How does a small protein grip the edge of a β-strand? Backbone amides and carbonyls offer hydrogen bonds, but water already satisfies them, so a binder has to match their geometry while fitting its side chains to the greasy and charged groups nearby. That is the problem posed by this site on an antirestriction protein from Curvibacter. The structures and outcomes described here are all model predictions, with no experiment behind them.

The target sequence, possibly one domain of the protein: MSSASQPLPGTGTVAVHVVPTQHRSTLLSHLFGFPDATHFESLVYNWGQTFIVEGNRDDWEFVRLSNQGLYLFPGRDPARPVRLKIDGSGFDEEMPSHVAGIVVTCVALSYLHQMGSEQAHRHTQKLSDYFVRLQSASQISRALQGLF

The starting design, an 86-residue minibinder: SLPPNWDELSVEEIRQLLRDQGIDTEPLDLFVEFLAEVDPALAGAPFSKESRERYGTLQIMDGNLVIVFPSEEAMDRFVEFQDRRR

Modelled complex:
């Protein structure tokens, strides 16, 4: 932390807001701009279909973090288990849908960053600052290390 | 996770539930202080339906107490309060 900055929102905070459906498009456009907003959303849904092999992989919810980060998760119940499988790495584990959502969101952000989005890079950092506090942090990290 | 009738529990009962699960209670205490500042009339019933709808509700998520806010504006007010207190 720089000595001149205020404490970052969300760095010691577990505060979130579930984004109503009608605000999602405007939010994504604000965060990523056109056409990256559309690309981000498509990447999340497509990777969700690929990686989630059991459980609800539809009905995505949007979660805004107090550090201004974002993640999406499938199903309406963030605790409902899904099975996440990544063929290239051998990762194949059951986890709550919110944990799977964080993994899928990180993958989508990584692709968007590779496509040239600096905002996707910043959002990866914000989401990482959030998930390192979770009990499932090591599981998320292992899933992400298995991607390539 | 919180029991179905958690919103009928006192702050101290909720704190004990969190301790029993090994969950940091500091976010609970900070949220209660926040309510006392922004809406003293609700401070006596911090988890009433009215308080949850206007200021936020509680959820245990992956070993953490998470405060779920009804709007980004409400969340930003809480973050500003938290920053002033730290």
């Amino acid at each position: 932390m720089s000595s001149a900055s205020q404490p970052l929102p969300g760095t010691g905070t577990v505060a979130v807001h579930v984004v109503p459906t009608q605000h999602r498009s405007t939010l994504l456009s604000h965060l990523f701009g056109f056409p990256d907003a559309t690309h981000f959303e498509s990447l999340v849904y497509n990777w969700g279909q690929t990686f989630i092999v059991e459980g609800n992989r539809d009905d995505w919810e949007f979660v805004r973090l107090s550090n201004q980060g974002l993640y999406l998760f499938p199903g309406r119940d963030p605790a409902r288990p899904v099975r996440l499988k990544i063929d290239g790495s051998g990762f194949d584990e059951e986890m709550p849908s919110h944990v799977a959502g964080i993994v899928v969101t990180c993958v989508a952000l990584s692709y968007l960053h590779q496509m040239g989005s600096e905002q996707a890079h910043r959002h990866t950092q914000k989401l990482s600052d959030y998930f390192v506090r979770l009990q499932s942090a090591s599981q998320i990290s292992r899933a992400l290390q298995g991607l390539f | 996770s919180l029991p179905p009738n958690w919103d009928e529990l006192s702050v101290e009962e909720i704190r004990q539930l969190l301790r029993d699960q090994g969950i940091d209670t500091e976010p609970l205490d900070l949220f209660v202080e926040f309510l006392a500042e922004v809406d003293p009339a609700l401070a006596g019933a911090p988890f009433s339906k009215e308080s949850r709808e206007r200021y936020g509700t509680l959820q245990i998520m992956d070993g953490n107490l998470v405060i779920v806010f009804p709007s980004e504006e409400a969340m930003d007010r809480f973050v500003e309060f938290q920053d002033r207190r730290r």

The binder's second strand pairs with the target's V14 to H17. The loop leading into that strand meets the target's R133 to S136, and the binder's fourth helix lies across the target's T13, A15 and R64 to S66. Each candidate mutates the binder and is compared with the baseline, the best design so far.

Are I67L and F78Y predicted to disrupt association with the target? I67, in the second strand, makes backbone hydrogen bonds to the target's V14 and V16. F78, in the fourth helix, rests on the target's T13.

Result: No, predicted association is about the same, and the baseline stays. L67 keeps the backbone bonds and adds contact with the target's A15, while Y78 has no steady partner. Small gains and losses may cancel.

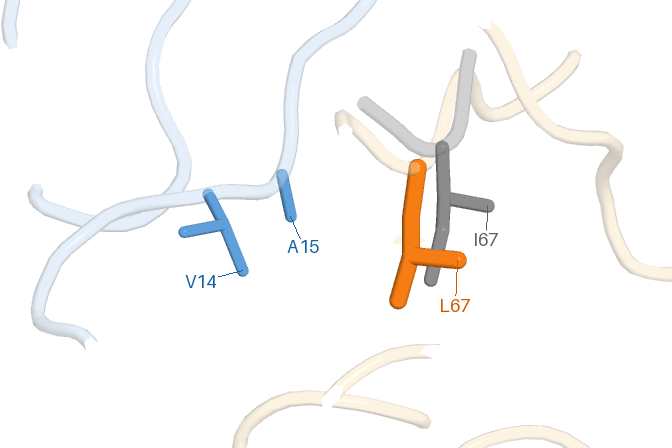
I67L beside the target's V14 and A15, with the old side chain gray, the new one orange and target residues blue. In every panel, a dashed line is a polar contact in that particular model; the discussion ignores those that don't recur across predictions.

Does N64T improve predicted binding? N64, in the second strand, hydrogen-bonds to the backbone of the target's R133.

Result: No, it stays about the same, and the baseline stands. T64 makes the same bond, so a hydroxyl seems able to stand in for the amide.

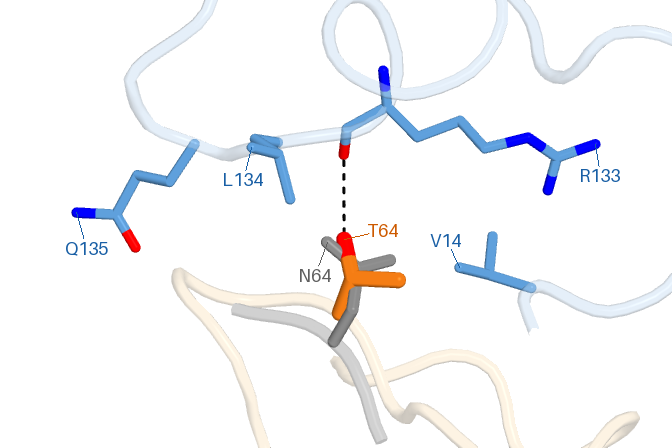
N64T with the target's V14, R133, L134 and Q135.

Following L65A and S71G, how does modelled binding compare with the baseline? The binder's L65 grazes the target's V14, and S71, in the loop after the second strand, grazes the target's H17.

Result: It is worse, and both are dropped. A65 has no steady contact, and the binder's F69 loses its backbone bond to the target's H17. A smaller side chain and a flexible glycine could each loosen the strand.

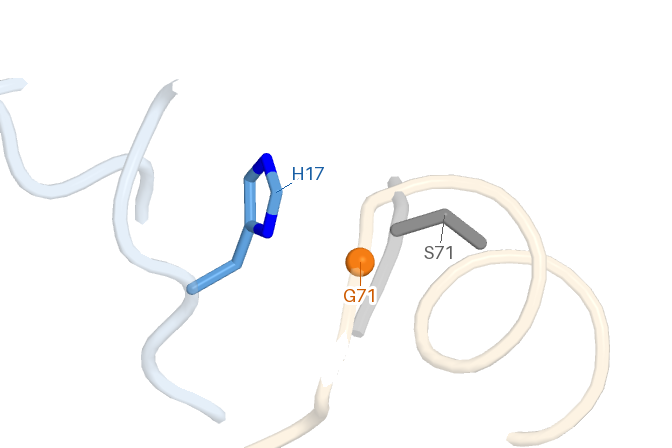
S71G next to the target's H17.

Is the binder predicted to improve with P70H and V79L? Loop residue P70 lightly touches the target's H17, and V79, in the fourth helix, lightly touches the target's S66.

Result: It appears not; predicted binding worsens sharply, and neither is kept. L79 now sits against the target's S66, but H70 makes no steady contact and the bond from F69 to the target's H17 disappears. Proline's rigidity may hold the strand's end in place, though leucine could share the blame.

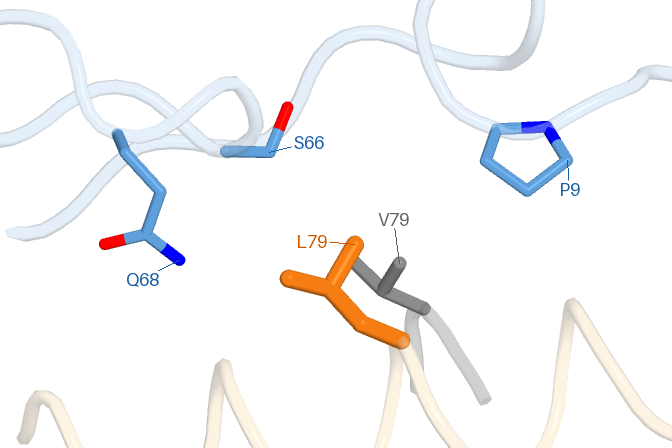
V79L among the target's P9, S66 and Q68.

Do V66P and V79A disrupt the modelled association? The binder's V66 lies against the target's V14 and V16, while V79 just reaches the target's S66.

Result: Yes, severely, so the baseline remains. P66 only brushes the target's V16, A79 has no steady contact, and I67 loses its backbone bond to the target's V14. Proline, which suits strands poorly, is the likelier cause.

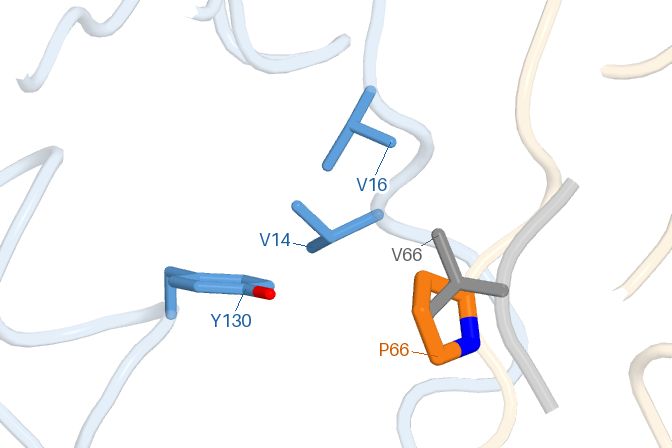
V66P facing the target's V14, V16 and Y130.

Do D62S and F78M make predicted binding better? Loop residue D62 nestles against the target's H98, L134, Q135 and S136, hydrogen-bonding to the last two. F78 leans on the target's T13.

Result: No, it is far worse, and the pair is discarded. The model finds no reliable placement for the binder. Serine probably cannot replace a carboxylate that accepts several hydrogen bonds at once, but F78M is not tested separately.

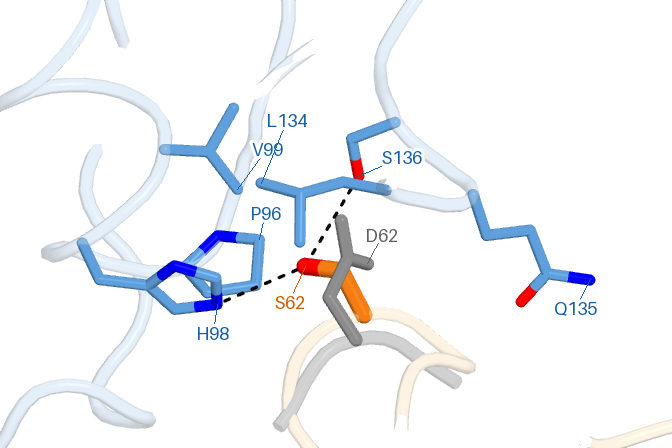
D62S with target residues including H98, L134, Q135 and S136.

After L65M, how does computed binding compare with the baseline? This second-strand leucine makes only glancing contact with the target's V14.

Result: It is worse, so leucine stays. M65 touches the target just as lightly, and N64's bond to the target's R133 is lost. With so little direct contact, leucine may matter mainly by supporting the binder's own fold.

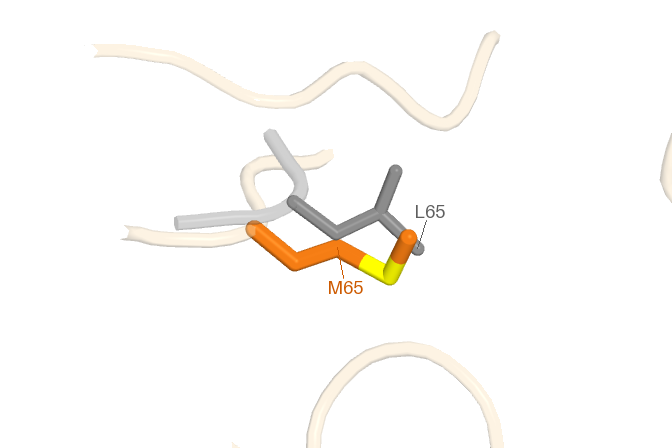
L65M, with no target residue close enough to be drawn.

Is the design improved by E72L and M75A, according to the model? Both sit in the fourth helix. E72 forms a salt bridge with the target's R64, and M75 fits among the target's A15 to H17 and R64 to S66.

Result: It appears not; predicted binding falls steeply, and both are rejected. No dependable bound arrangement emerges. Leucine cannot pair with a charge and alanine cannot fill methionine's space, so either could be responsible.

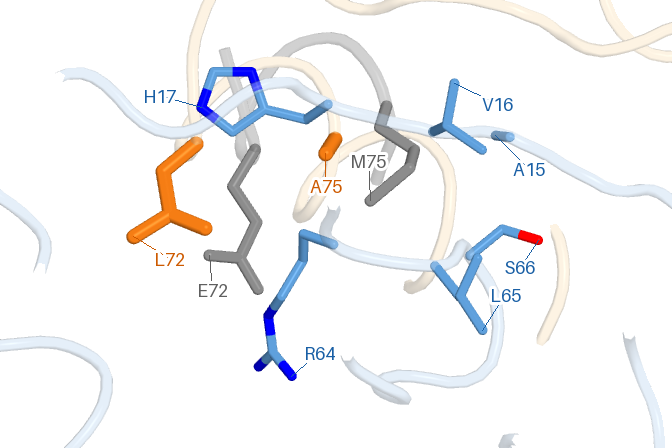
M75A and E72L against the target's A15 to H17 and R64 to S66.

Are N64H and I67V expected to disrupt association? N64 bonds to the backbone of the target's R133, and I67 pairs with the target's V14 and V16.

Result: Yes, predicted association suffers badly, and the baseline holds. V67 keeps the pairing, but H64 merely skims the target's R133 and L134. The ring may fit poorly, or valine may leave a gap; the contacts don't settle it.

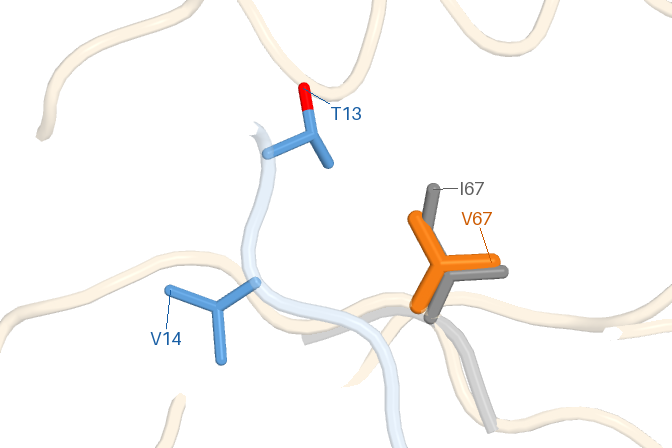
I67V near the target's T13 and V14.

Do L65W and I67Y strengthen modelled binding? In the binder's second strand, L65 brushes the target's V14 and I67 supplies backbone pairing.

Result: No, it weakens, and neither carries forward. Both rings reach the target's T13, and Y67 also meets its A15. But the binder shifts, pulling V66 and V68 off the target's V14 and V16, respectively. The added bulk seems to cost more than it earns.

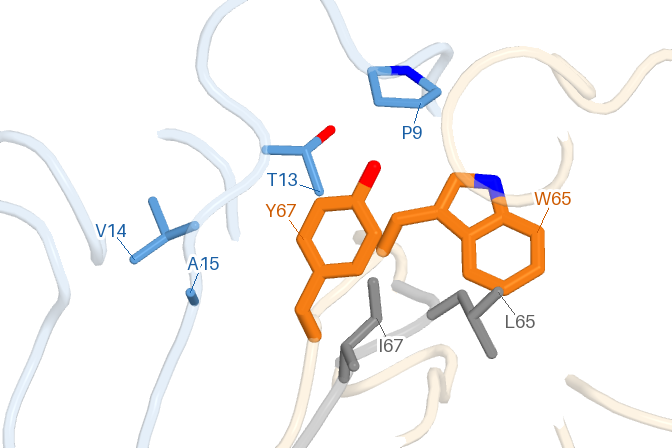
I67Y and L65W with the target's P9, T13, V14 and A15.

Following E53S and Q82R, how does predicted binding compare with the baseline? E53, in the third helix, has no steady target contact. Q82, in the fourth, touches and hydrogen-bonds to the target's T13.

Result: It is better, and this becomes the baseline. S53 remains out of contact, while R82 lies against the target's G10 and bonds to its backbone. Arginine's reach and hydrogen-bond donors plausibly suit this loop, although removing E53's charge may also help.

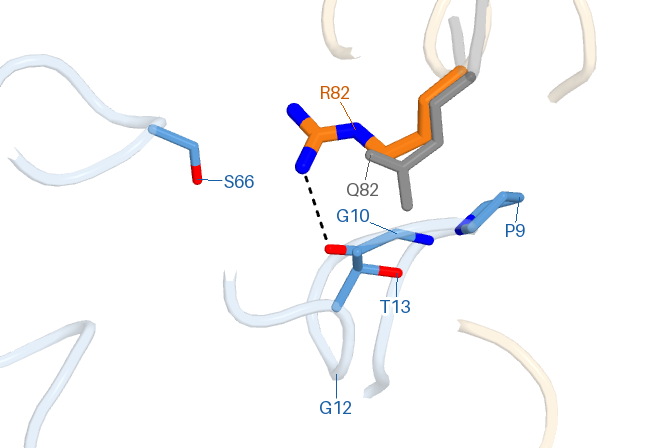
Q82R beside the target's P9, G10, G12, T13 and S66.

Is the binder predicted to benefit from V66L and I67F? V66 covers the target's V14 and V16, and I67 bonds to their backbone.

Result: It appears not; modelled binding is much worse, and both are dropped. The binder has no convincing position on the target. Two β-branched residues, which favor strands, are lost together, and their larger replacements may crowd the pairing.

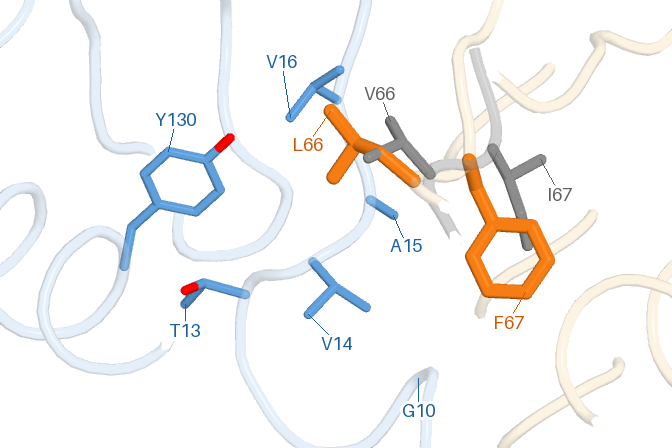
V66L and I67F with target residues including T13 to V16 and Y130.

Does E72R disrupt the predicted association? E72 is the helix residue salt-bridged to the target's R64.

Result: Yes, heavily, so glutamate stays. The bridge is gone, and R72 only grazes the target's H17. As a lone mutation, this is good evidence for charge matching: an attraction has probably become a repulsion.

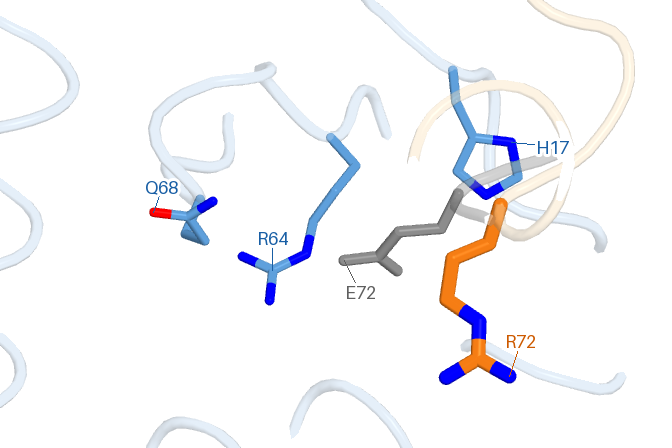
E72R with the target's H17, R64 and Q68.

Does L30I raise computed binding? L30, in the second helix, is in slight contact with the target's T13.

Result: Yes, it goes up, and I30 joins the baseline. Its contact is equally slight, while the binder's R82 now rests on the target's T13 instead of G10. Subtle repacking is possible, but the contacts offer no clear explanation.

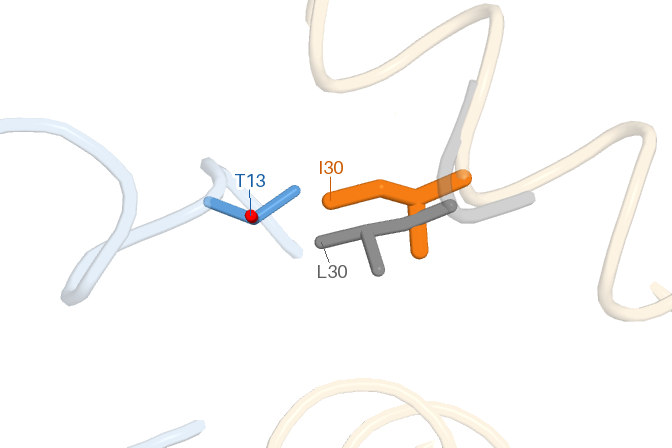
L30I near the target's T13.

With V66S and R82L, how does expected binding compare with the baseline? V66 sits on the target's V14 and V16, and R82 on the target's T13.

Result: It is far worse, and the baseline is unchanged. Both replacements keep only faint contact, and the binder loses hydrogen bonds to the target's V14 and R133. A small polar serine probably covers two valines poorly, and leucine lacks arginine's donors.

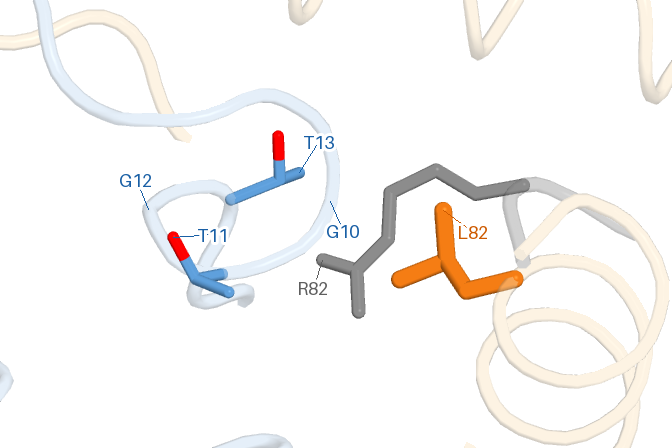
R82L by the target's G10, T11, G12 and T13.

Is the binder improved by M61L and V66I in the model? M61, in the first strand, contacts the target's P78 and H98, and V66 contacts the target's V14 and V16.

Result: It appears so; predicted binding improves, and both enter the baseline. Each keeps its partners, and the binder's P27 gains contact with the target's G12. Isoleucine adds a carbon while staying β-branched, and leucine is less flexible than methionine. Either might give a snugger fit.

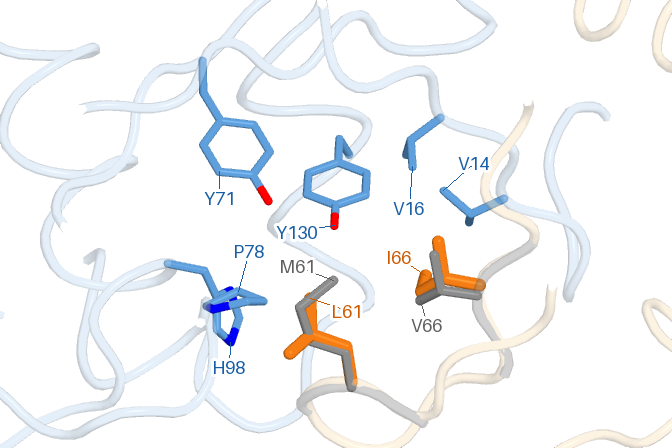
M61L and V66I with target residues including V14, V16, P78 and H98.

Are D62E and S71T predicted to disrupt association? D62 hydrogen-bonds to the target's Q135 and S136, and in this baseline S71 makes a backbone bond to the target's H17.

Result: Yes, predicted association weakens, and both are set aside. E62 keeps those partners and adds a bond to the target's H98, but L61 leaves the target's P78 and T71 loses the bond to its H17. The longer acid may displace the loop, or threonine may disturb the strand's far end.

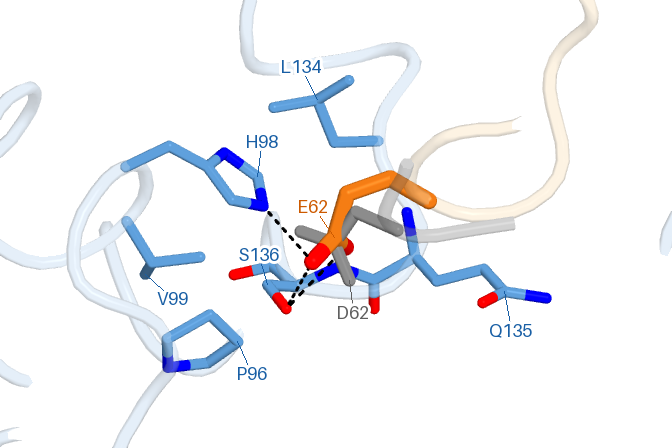
D62E among target residues including H98, L134, Q135 and S136.

Do N64L and R86Q improve modelled binding? N64 bonds to the backbone of the target's R133, and R86, at the binder's tail, brushes the target's S5.

Result: No, it stays about the same, so the baseline is retained. Q86 has no steady contact, and L64 trades the hydrogen bond for packing against the target's R133 and L134. That bond therefore looks replaceable.

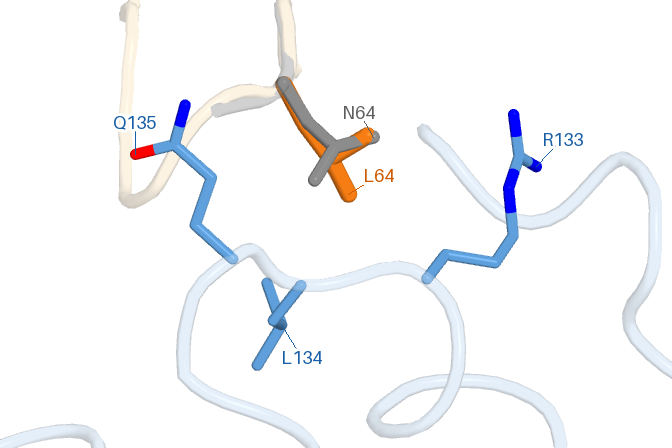
N64L with the target's R133, L134 and Q135.

Following E33A and F69P, how does predicted binding compare with the baseline? E33, in the second helix, has no steady target contact. F69 rests on the target's A15 and makes backbone bonds to its V16 and H17.

Result: It is worse, and neither is adopted. P69 still contacts the target's A15 and H17, but the bond to its V16 vanishes, as does the one from S71 to its H17. Proline has no backbone NH to donate, which likely shortens the pairing.

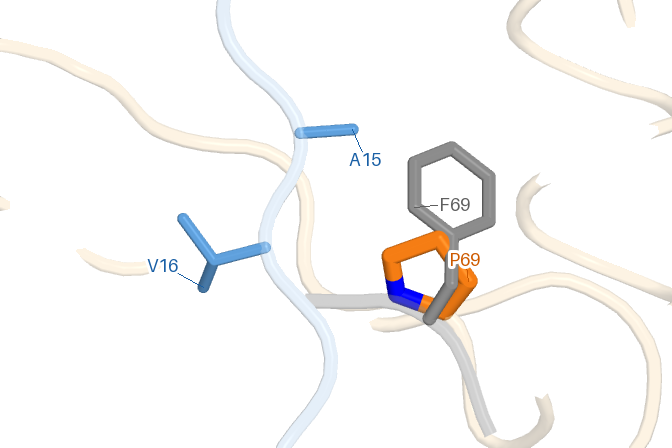
F69P beside the target's A15 and V16.

The best design carries L30I, E53S, M61L, V66I and Q82R. It is predicted to bind far better than the start, with a confidently modelled interface.

Its sequence: SLPPNWDELSVEEIRQLLRDQGIDTEPLDIFVEFLAEVDPALAGAPFSKESRSRYGTLQILDGNLIIVFPSEEAMDRFVEFRDRRR

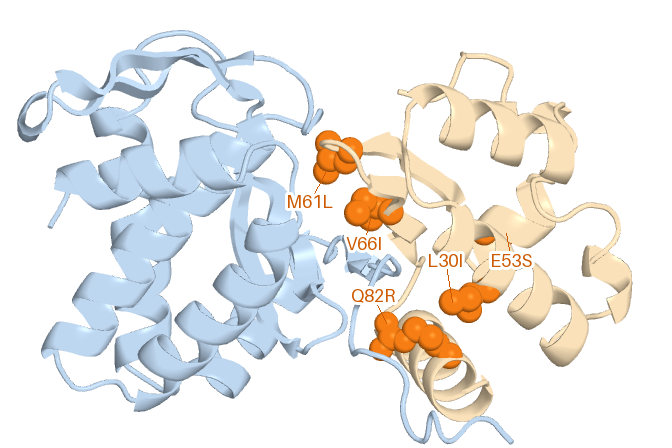
The final complex, with the target pale blue, the binder pale orange and side chains that differ from the start as orange spheres.

So what does this target want? The predictions favor an intact strand paired with its V14 to H17 through the backbone of binder residues 67 and 69. Position 66 does best with valine or isoleucine over the target's V14 and V16, supported by V68. Candidates with proline at 66 or 69, serine or leucine at 66, or aromatic rings at 67 all fare worse, though each carries a second mutation.

Around that strand, the model favors aspartate at binder position 62 for the target's Q135 and S136, and a hydrophobic residue at 61 for its P78 and H98. Binder position 64 is more forgiving, accepting threonine or leucine. L65, P70 and S71 seem best left alone, while isoleucine at 30 helps despite little contact.

On the fourth helix, the predictions favor glutamate at 72 opposite the target's R64, methionine at 75 between the target's strands, and arginine at 82 reaching its G10 to T13 loop. Avoid a positive charge at 72, and be wary of bulk that wins new contacts by shifting the paired strand.